Q: The target is a UPF0033 domain-containing protein from the Terrabacteria group: MQIVDARGLSCPEPAMMAYDALEEFPNEPVKILVSNATSKVNVSEVARRKRREVTVERDGDDFVIIVQ

The starting nanobody, numbered sequentially along its chain, is: QVQLQESGGGLVQAGGSLRLSCAASGNIDSITAVGWYRQAPGKEREFVAGIFGSSTSYADSVKGRFTISRDNAKNTVYLQMNSLKPEDTAVYYCAALDLVRIQKYWGQGTQVTVSS

Predicted complex (target, then binder):
């Protein structure tokens, strides 16, 4: 599983990082870590528009976005 | 399908200001995010600033000195760079993300040189 740590980063940087990772690993699960709700929404939208399944979990104040 | 053209680079003394422009043309209706990146000689490209809707983000090294803005009527994103330092010397690139076509586009770059 590929891991993209975008915690502490502000929109749009997490979404741009997510885009790059999902282009590089189109057929592998990717886990993306973000620290705010705006990034969670935007990263999830990137993944859904790439037609991937998205599961979002909380880890304290952070969000864990699992893209399958 | 999308062309990005940077402009506004040049030579400036430390403490000075420049405004970079990133003009977009082509099939741009679904461009969602625009960011500025820079690459100094011998270094990896780094994120500088970005805009997504009304949200903006800045690298720590430029916060308080650089401001990103958008003029939707001109399809142009600007980077106002104030209080420039020699360490800001780099080629500056804009990048745009299209979420409908799932594509990322890059401009050709514009050189910024800050002399002491």
């Amino acid at each position: 599983m590929q891991i993209v740590d975008a915690r502490g980063l502000s929109c749009p940087e997490p979404a741009m990082m997510a885009y790059d990772a999902l282009e590089e690993f189109p057929n592998e699960p990717v886990k993306i870590l973000v620290s705010n709700a705006t990034s969670k929404v935007n990263v999830s939208e990137v993944a859904r528009r790439k037609r991937r399944e998205v599961t979002v979990e909380r880890d304290g104040d952070d969000f864990v976005i699992i893209v399958q | 399908q999308v062309q990005l053209q940077e402009s506004g680079g040049g030579l400036v003394q430390a403490g000075g200001s420049l405004r970079l422009s990133c003009a977009a043309s082509g099939n741009i209706d679904s461009i969602t995010a625009v960011g500025w990146y820079r690459q100094a000689p011998g270094k990896e490209r780094e994120f500088v600033a970005g805009i997504f809707g009304s949200s903006t983000s800045y690298a720590d090294s430029v916060k308080g000195r650089f401001t990103i803005s958008r003029d939707n009527a001109k399809n142009t994103v600007y980077l106002q760079m104030n209080s420039l330092k020699p360490e800001d010397t780099a080629v500056y690139y804009c990048a745009a993300l299209d979420l409908v076509r799932i594509q990322k586009y890059w401009g050709q770059g514009t050189q910024v040189t800050v002399s002491s």

A: All structures here are computed, and each outcome is a model's prediction about the interface, not a measurement.

Q: What happens with F52->K, in the nanobody's CDR2?

A: The modelled interface improves. The starting design has no reliable placement on the target, whereas this variant docks with K52 against the target's loop residues C11 and P12. A flexible chain with a charged tip may suit that loop better than a rigid ring. This becomes the working design.

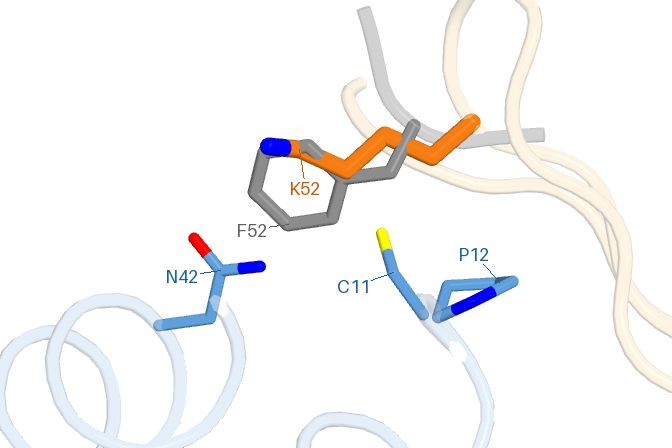
F52->K beside target C11, P12 and N42, with the old side chain gray, the new one orange and target residues blue. Throughout, dashed lines are the polar contacts of just the one model drawn; only those that persist from model to model count as bonds in the text.

Q: How about K52->V together with T56->L, both in CDR2?

A: The modelled interface deteriorates, and the docking becomes uncertain. Valine may be too short to replace lysine against target C11 and P12. However, T56, which grazes target S10 and C11, changes too, so neither swap can be blamed alone.

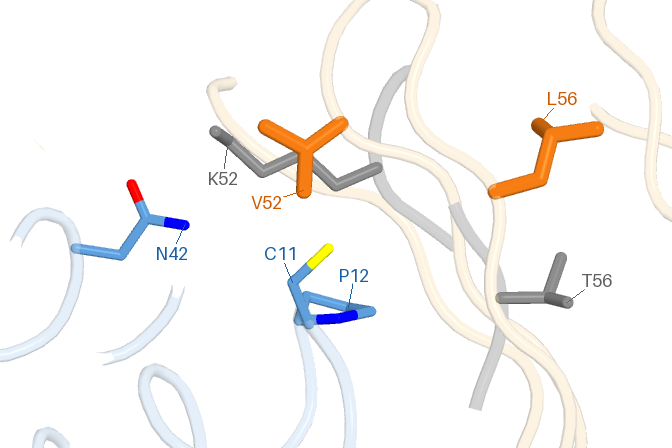
K52->V and T56->L near target C11, P12 and N42.

Q: And G35->S in CDR1 with A95->I in CDR3?

A: This pair makes the modelled interface deteriorate. Both original residues are tiny and just brush M16, on a target helix. The variant has no dependable pose, perhaps because added bulk at one or both positions crowds that methionine.

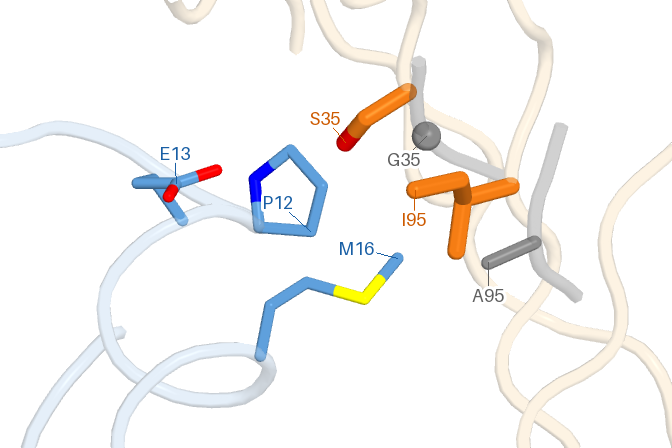
G35->S and A95->I with target P12, E13 and M16.

Q: What does G35->K do?

A: The modelled interface deteriorates sharply, and the model cannot place the nanobody with confidence. Glycine has no side chain and probably leaves room for target M16. Lysine would put both bulk and charge next to that hydrophobic residue.

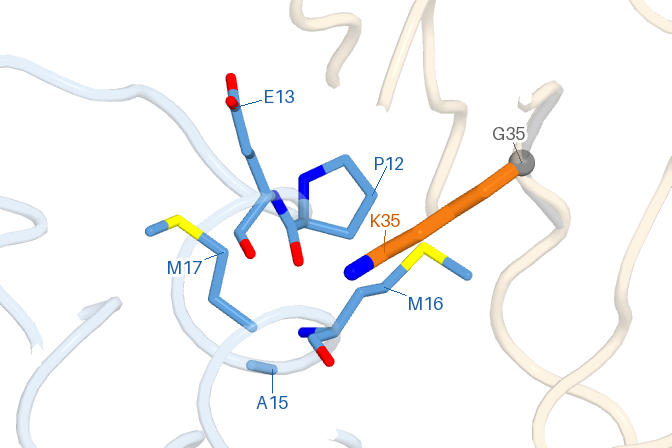
G35->K laid onto the earlier design's pose, near target E13, M16 and M17.

Q: What about G50->P in CDR2?

A: The modelled interface deteriorates. G50 lightly touches target P12, and with proline there the pose is no longer well defined. Proline restricts the backbone and removes its amide hydrogen, which may distort this stretch of the nanobody.

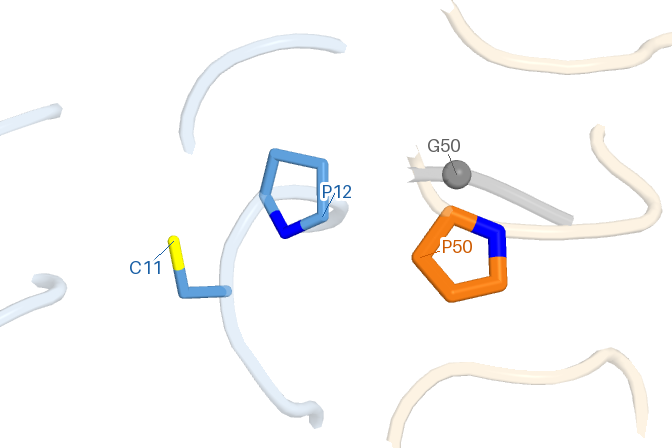
G50->P laid onto the earlier design's pose, beside target C11 and P12.

Q: How does L99->I in CDR3 fare?

A: The modelled interface improves greatly. Leucine rests against target V46, while isoleucine lies against both E45 and V46 on that helix. Other CDR3 residues gain contacts too: L97 with target M16, and I102 with target Y19 and V46. A backbone hydrogen bond between the nanobody's K104 and target Y19 is lost. Branching closer to the backbone may help the whole loop settle against the helices. The swap joins the working design.

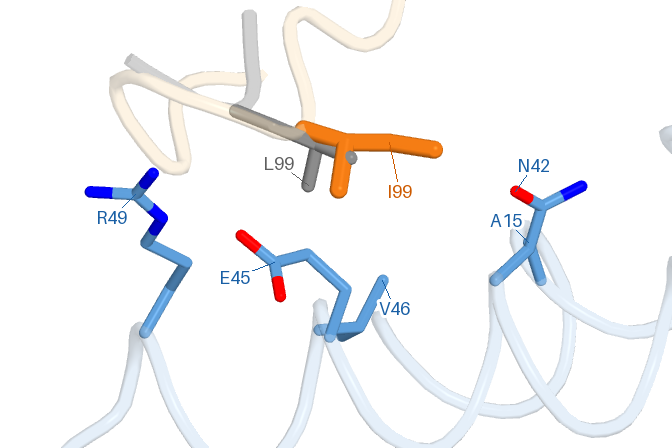
L99->I among target N42, E45, V46 and R49.

Q: What comes of G35->R?

A: A large deterioration of the modelled interface. Glycine's light touch on target M16 gives way to an uncertain pose. As with lysine, a long, charged side chain seems hard to accommodate here.

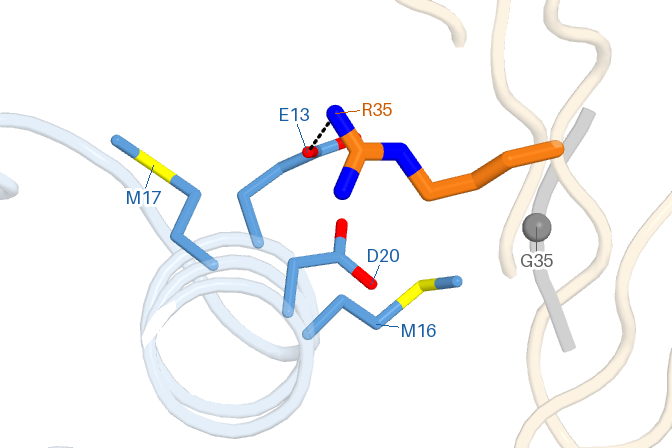
G35->R near target E13, M16, M17 and D20.

Q: And I102->L in CDR3?

A: The modelled interface deteriorates markedly. Leucine lies against the same target residues as isoleucine, namely Y19, V46, R49 and K50, so the contacts do not explain the drop.

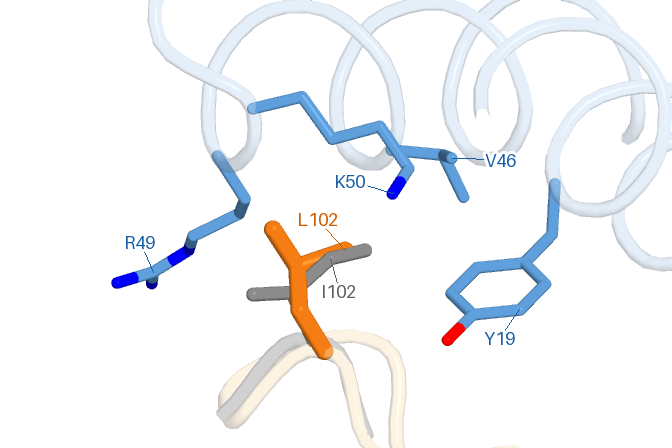
I102->L with target Y19, V46, R49 and K50.

Q: What happens when G35->Y is combined with L97->F in CDR3?

A: The modelled interface deteriorates badly, and the pose shifts. Y35 presses against target M16, and F97 adds target A15 to leucine's contacts with M16 and Y19. The nanobody's K52 gains a salt bridge to target E13, R101 a backbone hydrogen bond with target R49, and I102 a contact with target E45.

Meanwhile, its framework residues Y37 and F47 lose target M16 and E13 respectively, and its S55 leaves target C11. The added rings may push the nanobody out of its seat, though their separate effects are unknown.

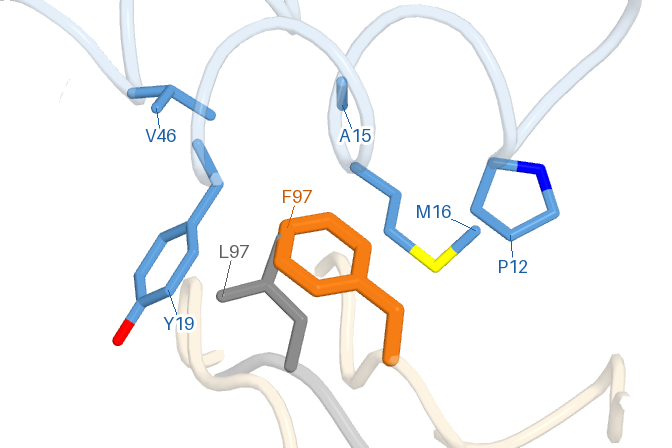
L97->F near target A15, M16, Y19 and V46.

Q: What about L97->I alone?

A: Here the modelled interface deteriorates steeply, with no trustworthy docking. Leucine sits against target M16 and Y19. Isoleucine is equally hydrophobic but branches earlier, so this spot probably depends on shape as well as greasiness.

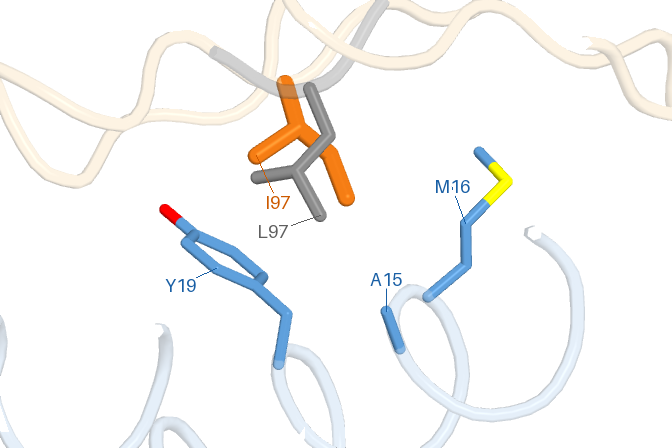
L97->I beside target A15, M16 and Y19.

Q: How does K104->N in CDR3 turn out?

A: The modelled interface deteriorates severely, and the placement becomes unreliable. Lysine lies along target Y19 and forms a salt bridge with target D20. Asparagine, being shorter and neutral, cannot make that bridge and probably covers less of the ring.

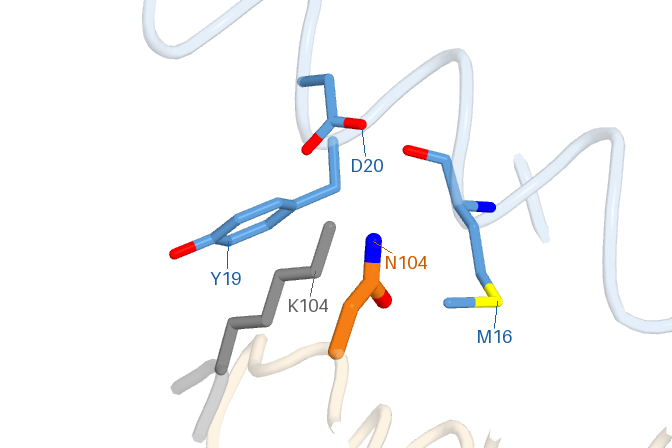
K104->N with target M16, Y19 and D20.

Q: And G50->P paired with S55->N, in CDR2?

A: Together they make the modelled interface deteriorate greatly. G50 skims target P12 and S55 rests on target C11, but the variant has no clear pose. The proline was unfavorable by itself in an earlier design, so asparagine's share is unclear.

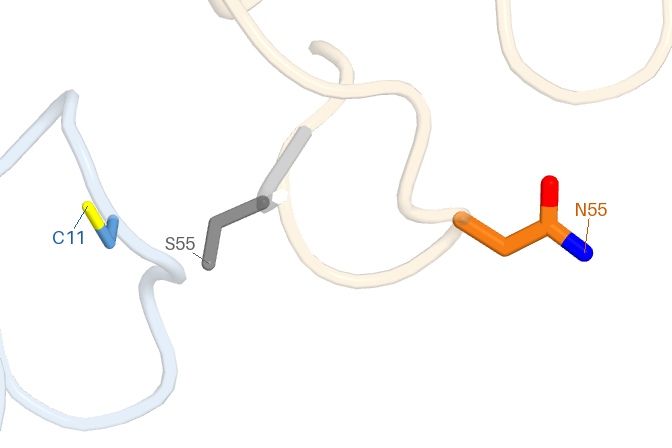
S55->N laid onto the earlier design's pose, next to target C11.

Q: What does S55->A do?

A: The modelled interface deteriorates, although alanine still touches target C11 as serine does. The hydroxyl may help shape CDR2, but the contacts offer no explanation.

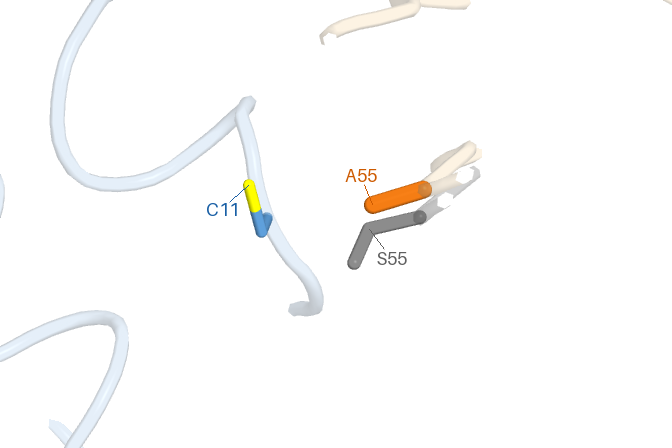
S55->A next to target C11.

Q: What about I99->L with I102->L?

A: The modelled interface deteriorates strongly. I99 sits firmly against target E45 and V46, whereas L99 only grazes them and R49. L102 keeps target Y19, R49 and K50 but loses V46. The hold on that helix appears looser, consistent with the separate comparisons favoring isoleucine over leucine at each position.

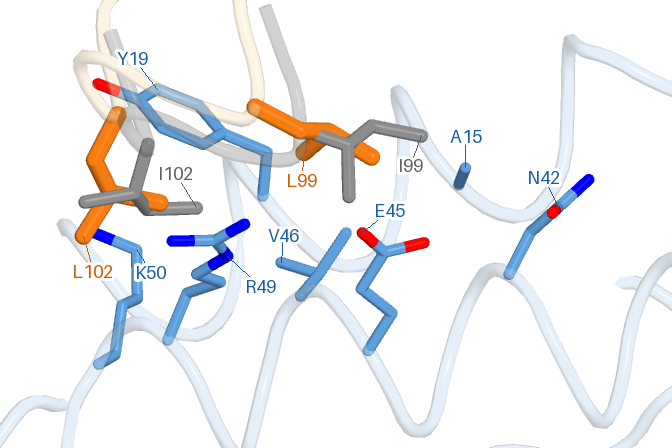
I99->L and I102->L near target Y19, E45, V46, R49 and K50.

Q: How does S30->D in CDR1 fare?

A: The modelled interface is essentially unchanged. Neither serine nor aspartate makes lasting contact with the target, so the new charge presumably has nothing to act on. The working design keeps S30.

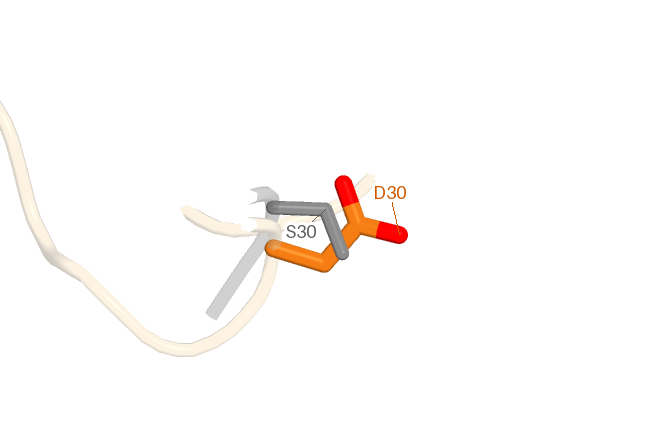
S30->D, with no target residue close enough to be drawn.

Q: And I102->D?

A: This time the modelled interface improves. Aspartate gives up isoleucine's packing against target Y19, V46 and R49, but stays against K50 and forms a salt bridge with it. Both D102 and the nanobody's K104 also make backbone hydrogen bonds with target Y19. These polar links seem to outweigh the lost packing and the nearby negative charge of target E23. D102 enters the working design.

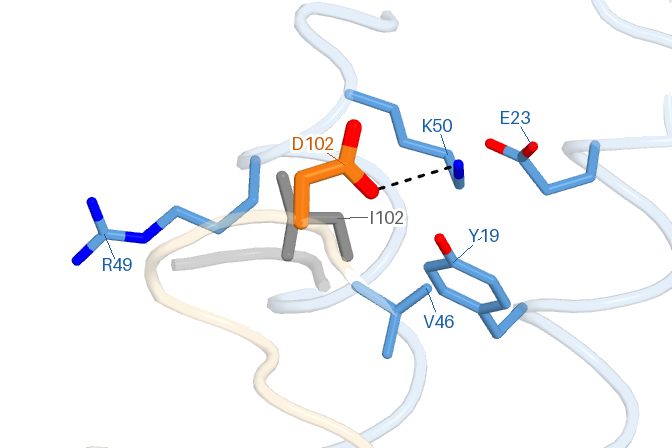
I102->D among target Y19, E23, V46, R49 and K50.

Q: What comes of T56->I in CDR2 with Q103->K in CDR3?

A: The modelled interface improves, and both swaps are carried forward. Position 56 still only brushes target S10 and C11, and position 103 still only brushes target Y19, while the backbone hydrogen bond between the nanobody's K104 and Y19 disappears. The contacts do not account for the gain, and neither swap can be credited alone.

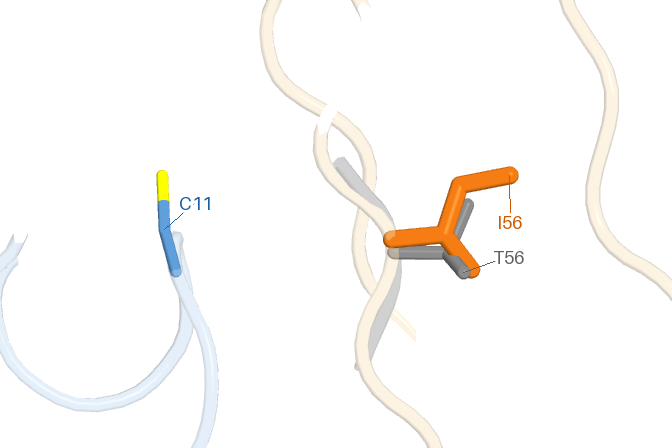
T56->I near target C11.

Q: What happens with A95->Y and D102->E, both in CDR3?

A: The modelled interface deteriorates heavily, and no convincing pose remains. Tyrosine may crowd target M16, which alanine only skims. Glutamate keeps aspartate's charge, but its extra length may upset the pairing with target K50 or bring it nearer target E23. Either swap could be responsible.

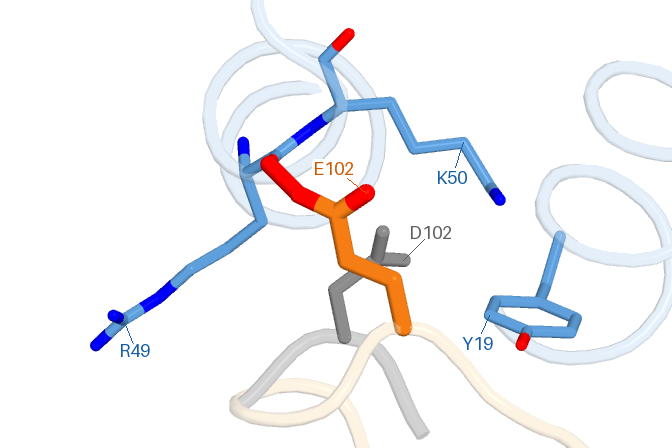
D102->E near target Y19, R49 and K50.

Q: Which design is best overall?

A: The working design carrying F52->K, T56->I, L99->I, I102->D and Q103->K. Its modelled interface is greatly improved over the start and is predicted with confidence.

Its sequence is: QVQLQESGGGLVQAGGSLRLSCAASGNIDSITAVGWYRQAPGKEREFVAGIKGSSISYADSVKGRFTISRDNAKNTVYLQMNSLKPEDTAVYYCAALDIVRDKKYWGQGTQVTVSS

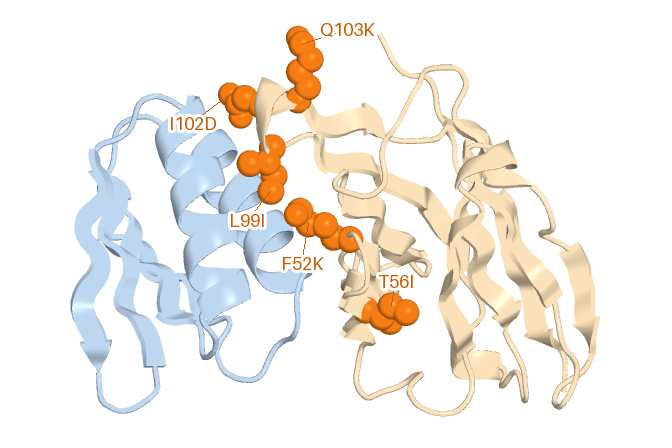
The whole final complex, with the target pale blue, the nanobody pale orange and side chains that differ from the start as orange spheres.

Q: What does this target want from a binder?

A: At the target's S10 to P12 loop, the predictions favor a long lysine at nanobody position 52, reaching C11, P12 and nearby N42, and a small serine at 55 against C11. The nanobody's S57 hydrogen-bonds to target E13 and the backbone of S10, and its A33, Y37 and F47 meet target P12, M16 and E13 respectively, though none of these four is varied.

On the target's helices, they favor precisely shaped hydrophobic side chains in CDR3: leucine at 97 against M16 and Y19, and isoleucine at 99 against E45 and V46, with V100 adding packing and a backbone hydrogen bond at R49. Matching charges flank these, with aspartate at 102 for target K50 and lysine at 104 for target D20 and Y19. I56 and K103 are favored as a pair.

The predictions argue against long, charged side chains at 35, proline at 50, and a short, neutral residue at 104. Extra bulk at 35, 95 or 97 near target M16 also looks unfavorable, though the evidence for 95 and 97 comes from paired swaps. Leucine and isoleucine should not be treated as interchangeable at 97, 99 or 102.